# Side-chain swaps in a minibinder against ATG12

The target is the ubiquitin-like protein ATG12 from Plasmodiidae.

Target sequence: MSDTIYYYFPHFNKKPDMRESLKLRRNKKVKVVFRNINGDTILKKNKILINGNETLASLSNFLQKIFNKNENIYLYINNTIKPNLDDFIYDLYELYKISDSLNISYSFTPAY

Starting binder sequence: SIRRLMEAFREFLQNFMEQMEQIMDLFEEEEEAGSISPAELRQLIEMMEDLFEQMIQVTEEFIELLVEELENQ

Folding the sequences together gives this model.
Amino acid sequence: MSDTIYYYFPHFNKKPDMRESLKLRRNKKVKVVFRNINGDTILKKNKILINGNETLASLSNFLQKIFNKNENIYLYINNTIKPNLDDFIYDLYELYKISDSLNISYSFTPAY
Amino acid sequence: SIRRLMEAFREFLQNFMEQMEQIMDLFEEEEEAGSISPAELRQLIEMMEDLFEQMIQVTEEFIELLVEELENQ
């Protein structure tokens, strides 16, 4: 890319390749608010900040460690949406956020 | 010179096409992996929107420079 493009076009901003650009977009702190459903154990600290490059599976593992259980944890967004465990937290936050937080419900039994 | 301006805009168009092709490759990878989740799709759409926004801005700058060249005749 020649320097003349930057000379003529001040709004031109050469971005990293698109895969790296996606990774950089996700590199932000996301506020996650946990909510129990189905009468499951209540978290005393239900708010965390997590890097948007983490996946929903990371949150599942986090909850399993906190609860010290070997049981499956079922995660839902806004009590109804069942996201994929391999979804990135930033992507879920951007699509489903309410009041600048990602609201995640957890249960040790399937909600449906 | 107008020639250098035209060459600079051509380089911009080449960069835009390369970046768009990379986004298309990401779409294809996700579709091949099964299906694109709604959250992933939104991210790819936003990346395309960002590229087109830059295209509009740079094209406006290009046109302004061409008009200035005409006015300096």

All structures and binding outcomes here come from computation, not measurement.

## S37L

Q: Would S37L be a step backward for this binder?

A: Yes, predicted binding worsens sharply. Ser37, in the loop between the binder's two helices, hydrogen-bonds to target Asp87. Leucine cannot make that bond, which may matter, but the variant cannot be placed reliably on the target. The parent sequence, meaning the best design so far, stays unchanged.

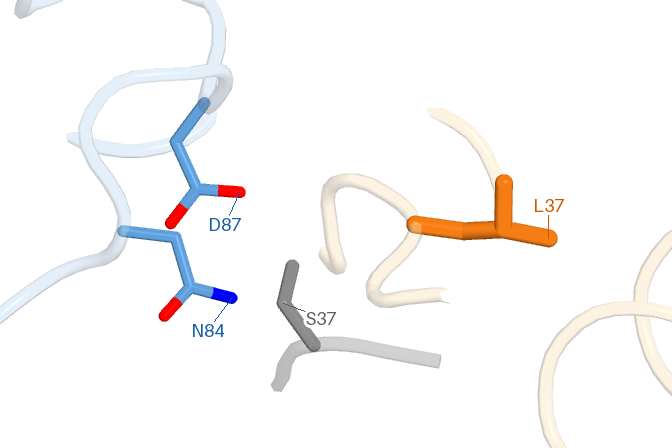
S37L laid onto the parent's pose near target Asn84 and Asp87, with the old side chain gray, the new one orange and target residues blue. Here and below, any dashes link polar atoms that lie close in one sampled model; the discussion ignores those that don't recur across predictions.

## A39E

Q: How does A39E change affinity for the target?

A: It probably lowers it greatly, so the swap is dropped. Ala39 in binder helix 2 rests against target Asp91 and Leu92. A larger, negative side chain may crowd this spot and repel Asp91, though the predicted pose is too uncertain to tell.

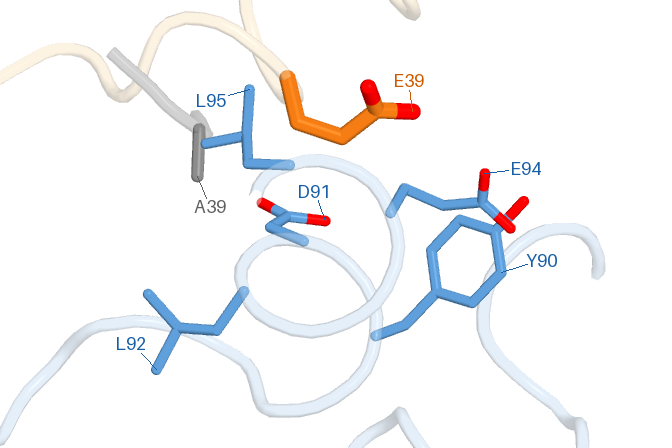
A39E near target Tyr90, Asp91, Leu92, Glu94 and Leu95.

## F12L

Q: What is the expected binding outcome of F12L?

A: Improved binding is expected. Binder Phe12, in helix 1, touches target Ile5 and Phe12. Leucine keeps both contacts and adds target Phe9, while binder Ala8 shifts from target Tyr8 to Ile5. A smaller hydrophobic side chain may nest better in this nonpolar patch. F12L joins the parent sequence.

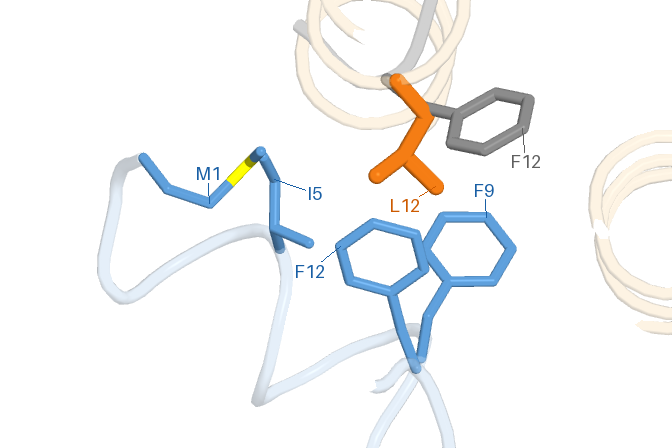
F12L near target Met1, Ile5, Phe9 and Phe12.

## E69M

Q: Does the E69M variant gain or lose affinity?

A: Neither; predicted affinity is about the same. Glu69, late in binder helix 2, has no consistent target partner. Methionine reaches target Tyr8, but this peripheral contact seems to add little, and the swap is not kept.

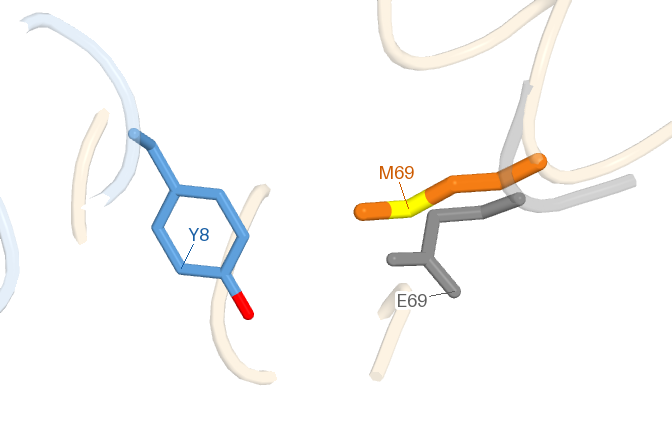
E69M near target Tyr8.

## Q22K and E40R

Q: Is binding increased, decreased or unchanged by Q22K with E40R?

A: Decreased, in the prediction. In binder helix 1, Lys22 still touches target Met18 but loses glutamine's hydrogen bond to its backbone and the contact with target Asp17. In helix 2, position 40 trades a salt bridge with target Arg26 for bridges with Asp86 and Asp87. Neither swap can be blamed alone, and both are dropped.

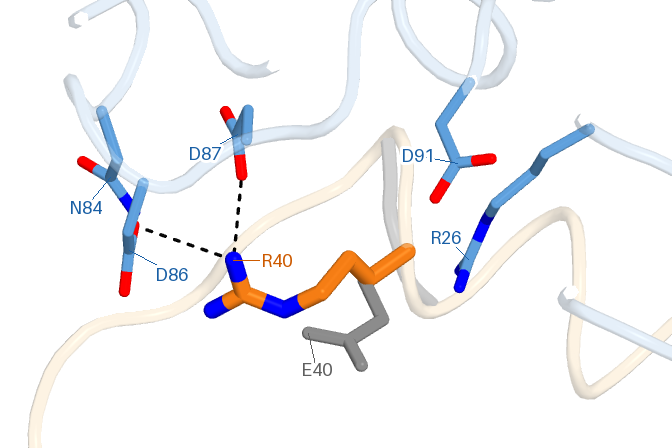
E40R near target Arg26, Asp86 and Asp87.

## Q19N and Q54E

Q: Would Q19N with Q54E set this binder back?

A: No, the pair is a predicted step forward. Asn19 in binder helix 1 preserves the contact with target Met18. Glu54 in helix 2 stays against target Phe12 and exchanges a hydrogen bond to the backbone of target Asn13 for a salt bridge with Lys15. That charge pairing may help, but neither swap is tested alone. Both enter the parent sequence.

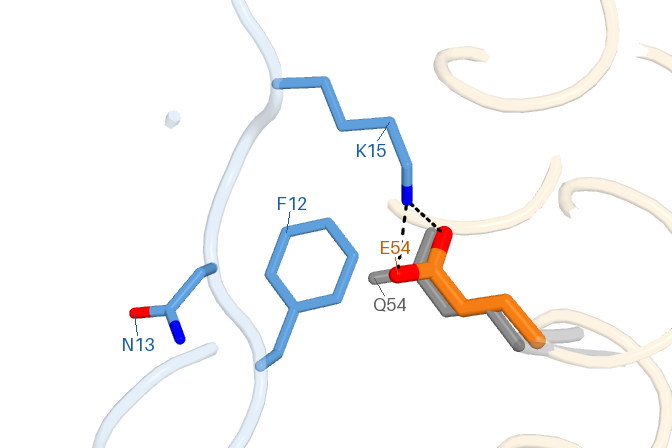
Q54E near target Phe12, Asn13 and Lys15.

## N15E

Q: What does N15E do to affinity?

A: It probably leaves it about unchanged. Position 15 in binder helix 1 keeps touching target Met1 and gains a modelled salt bridge with Lys14. The cost of pulling charges away from water may offset their attraction. The parent retains Asn15.

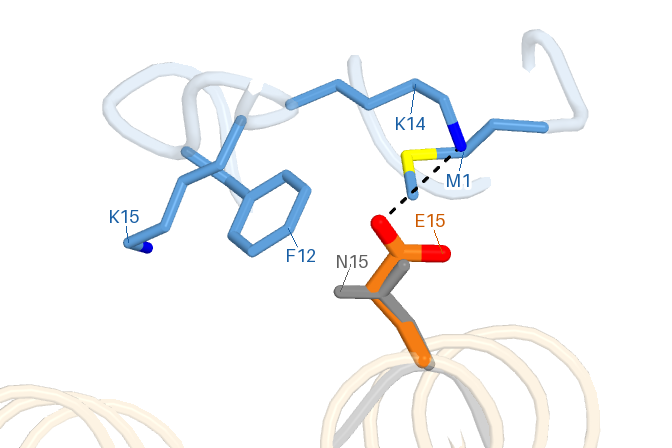
N15E near target Met1, Phe12, Lys14 and Lys15.

## R4E

Q: What binding outcome is expected from R4E?

A: Essentially unchanged binding is expected. Arg4 in binder helix 1 hydrogen-bonds to target Thr4 and lies against Tyr8. Glutamate loses the bond but keeps the packing, suggesting that charge matters little here. Arg4 stays.

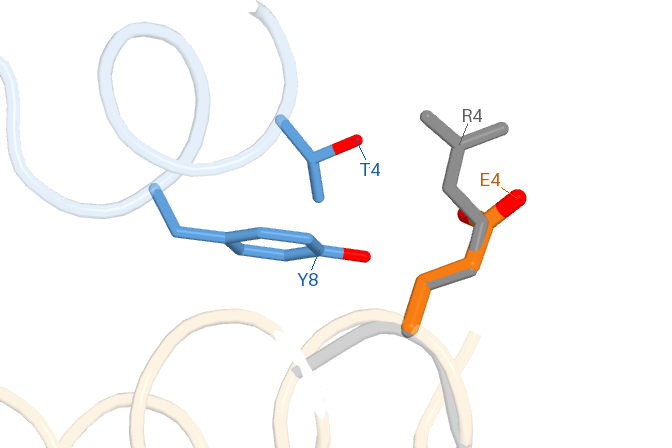
R4E near target Thr4 and Tyr8.

## L65Q

Q: Is affinity gained or lost with L65Q?

A: Neither; computed affinity holds roughly steady. Leu65 in binder helix 2 contacts target Tyr8 and Phe9. Glutamine instead hydrogen-bonds to the backbone of Tyr8, perhaps compensating for the lost packing. The parent keeps leucine.

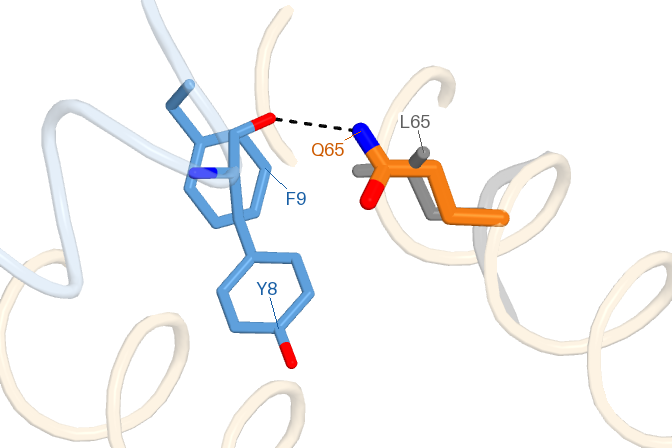
L65Q near target Tyr8 and Phe9.

## L12K

Q: Does L12K leave binding increased, decreased or unchanged?

A: Predicted binding is decreased. Leu12 in binder helix 1 touches target Ile5, Phe9 and Phe12, whereas lysine retains only Ile5. Binder Leu5 and Leu65 also lose target Phe9. This patch seems to prefer a compact hydrophobic group to either a charge or a bulky ring, so Leu12 remains.

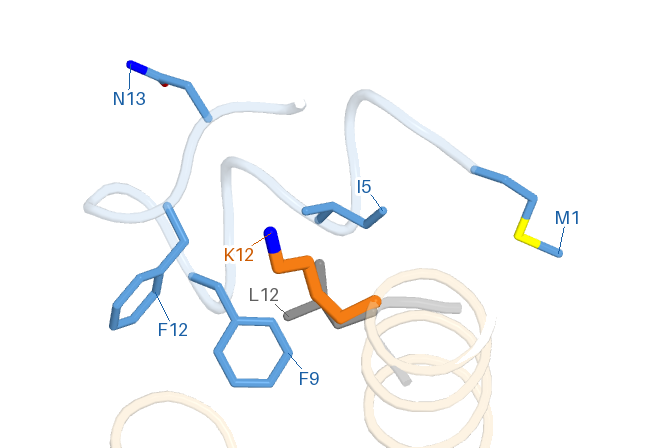
L12K near target Ile5, Phe9 and Phe12.

## Q43T

Q: Would Q43T be a step backward?

A: No, modelled binding improves. In binder helix 2, threonine keeps glutamine's contacts with target Tyr90 and Asp91 and adds a hydrogen bond to Asp91. Binder Glu46 gains packing with target Arg25 and a hydrogen bond to Tyr90, while binder Met47 reaches target Ser21. The shorter side chain may let the helix settle closer. Q43T is carried forward.

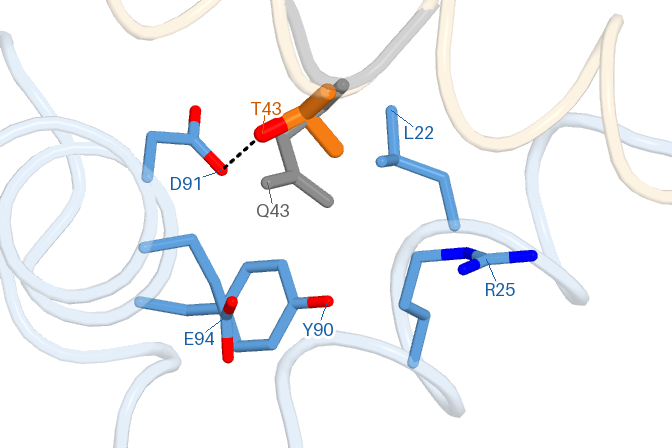
Q43T near target Arg25, Tyr90 and Asp91.

## L65Q

Q: How does L65Q change affinity when the binder carries Thr43?

A: Predicted affinity again barely moves. Binder position 65 makes the same trade, giving up packing with target Tyr8 and Phe9 for a bond to the Tyr8 backbone. Elsewhere, binder Ala8 and Phe9 pick up target Phe9, possibly cushioning the loss. The swap is left out.

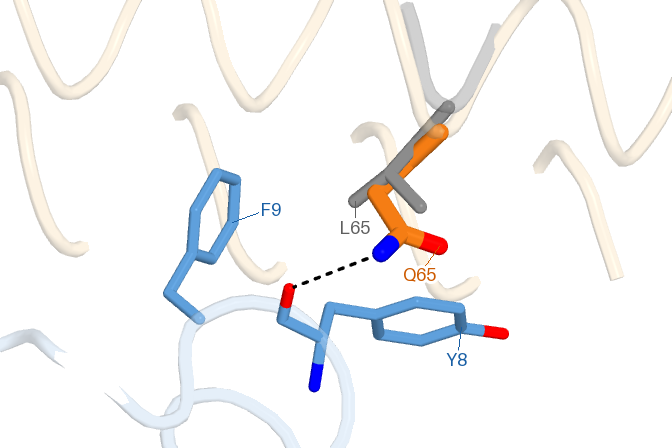
L65Q beside target Tyr8 and Phe9.

## L44A and F62D

Q: What is the expected outcome of L44A with F62D?

A: Greatly diminished binding is expected. Both sit in binder helix 2. Leu44 only grazes target Leu22, and alanine makes no lasting contact. Asp62 keeps phenylalanine's contact with target Phe9, adds Pro10 and His11, and hydrogen-bonds to His11, but binder Glu54, Glu61 and Leu65 each lose an aromatic partner. Burying a charge or weakening the binder's core could be responsible; the swaps are not separated. Both are discarded.

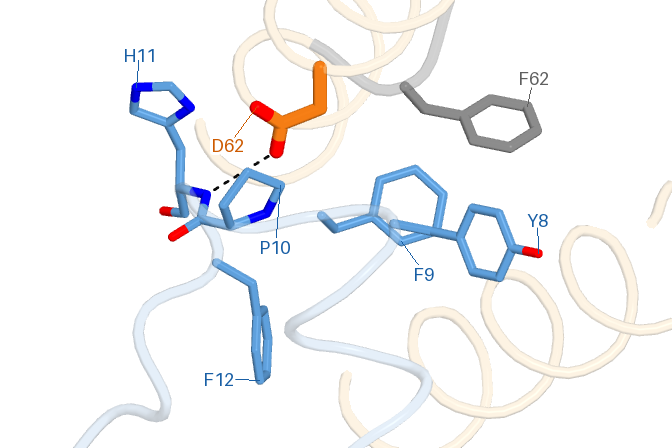
F62D near target Phe9, Pro10 and His11, with the old binder laid onto the new pose.

## N19W and M47W

Q: Does the variant with N19W and M47W gain or lose affinity?

A: It is predicted to lose a great deal. In binder helix 1, position 19 moves from target Met18 to Phe12 and Lys15. In helix 2, position 47 keeps target Met18, Ser21 and Leu22 but loses Arg25. Binder Ile23 also leaves target Met18. Two large rings may overfill this region, though their separate effects are unknown. Neither is kept.

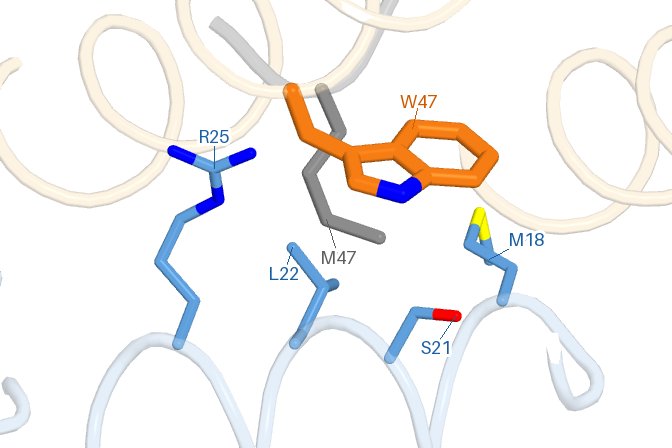
M47W near target Met18, Ser21, Leu22 and Arg25.

## A8S

Q: Is binding increased, decreased or unchanged by A8S?

A: About unchanged, as computed. Ala8 in binder helix 1 touches target Thr4 and Ile5, and serine keeps only Ile5. Either small side chain appears to fit. The parent retains alanine.

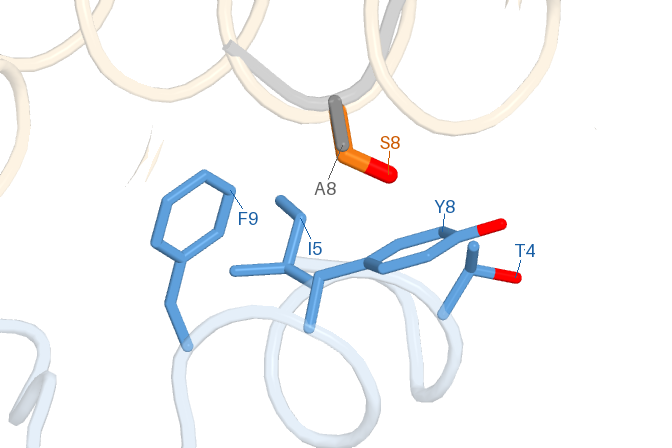
A8S near target Thr4, Ile5, Tyr8 and Phe9.

## M47R

Q: Would M47R set the binder back?

A: Yes, predicted binding is far weaker. Met47 in binder helix 2 nestles among target Met18, Ser21, Leu22 and Arg25. Arginine keeps Met18, reaches target Lys15 and hydrogen-bonds to Ser21 and the Pro16 backbone, but abandons Leu22 and Arg25. Binder Asn19 and Ile23 also lose target Met18. The new bonds apparently cannot replace hydrophobic packing, and nearby positive charges may repel arginine. Met47 stays.

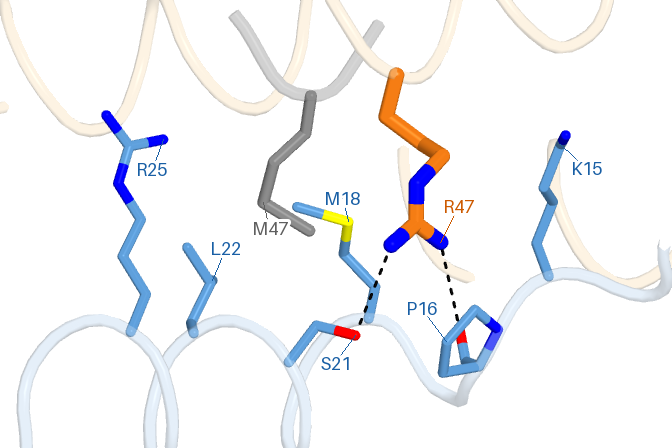
M47R near target Lys15, Pro16, Met18, Ser21, Leu22 and Arg25.

## R4E and R42N

Q: How do R4E and R42N together change affinity?

A: They are predicted to leave it much the same. Position 4 in binder helix 1 still touches target Tyr8. In helix 2, Asn42 keeps target Leu95 but loses arginine's packing and salt bridge with Glu94. That bridge seems dispensable, at least in this pairing. Neither swap is adopted.

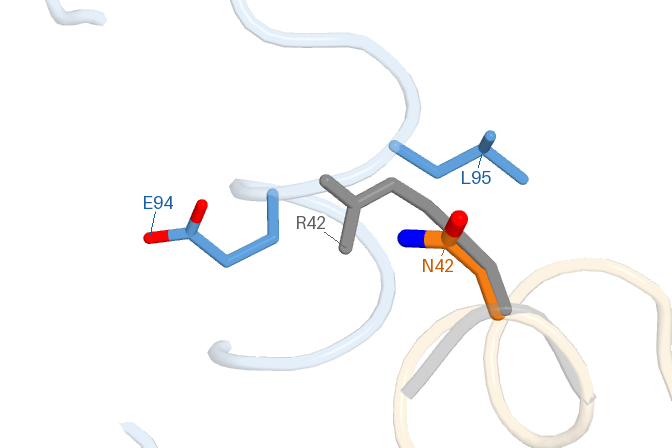
R42N near target Glu94 and Leu95.

## What this target wants from a binder

The best design carries F12L, Q19N, Q43T and Q54E, and is predicted to bind far better than the starting binder, with a confidently modelled interface.

Final sequence: SIRRLMEAFRELLQNFMENMEQIMDLFEEEEEAGSISPAELRTLIEMMEDLFEEMIQVTEEFIELLVEELENQ

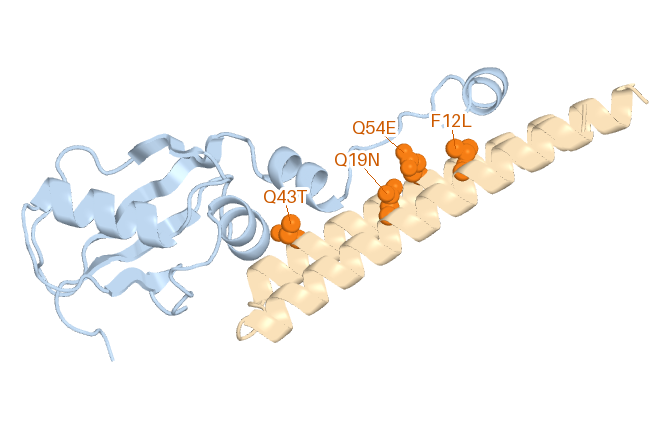
The final complex, with the target pale blue, the binder pale orange and side chains that differ from the start as orange spheres.

The predictions favor two hydrophobic anchors of moderate size: binder Leu12 against target Ile5, Phe9 and Phe12, and binder Met47 against target Met18 and Leu22. Near target Asp87 and Asp91, they favor compact binder residues: Ala39 for packing, and Ser37 and Thr43 for hydrogen bonds. Binder Asn19 and Glu54 are favored as a pair, and support for keeping Gln22, Glu40, Leu44 and Phe62 also comes only from paired swaps.

Binder positions 4, 8, 15, 42, 65 and 69 tolerate the swaps tried without clear benefit, even where a new contact forms. The predictions argue against positive charge at 12 or 47, leucine at 37, glutamate at 39, paired tryptophans at 19 and 47, Q22K with E40R, and removing the large hydrophobic side chains at 44 and 62 together.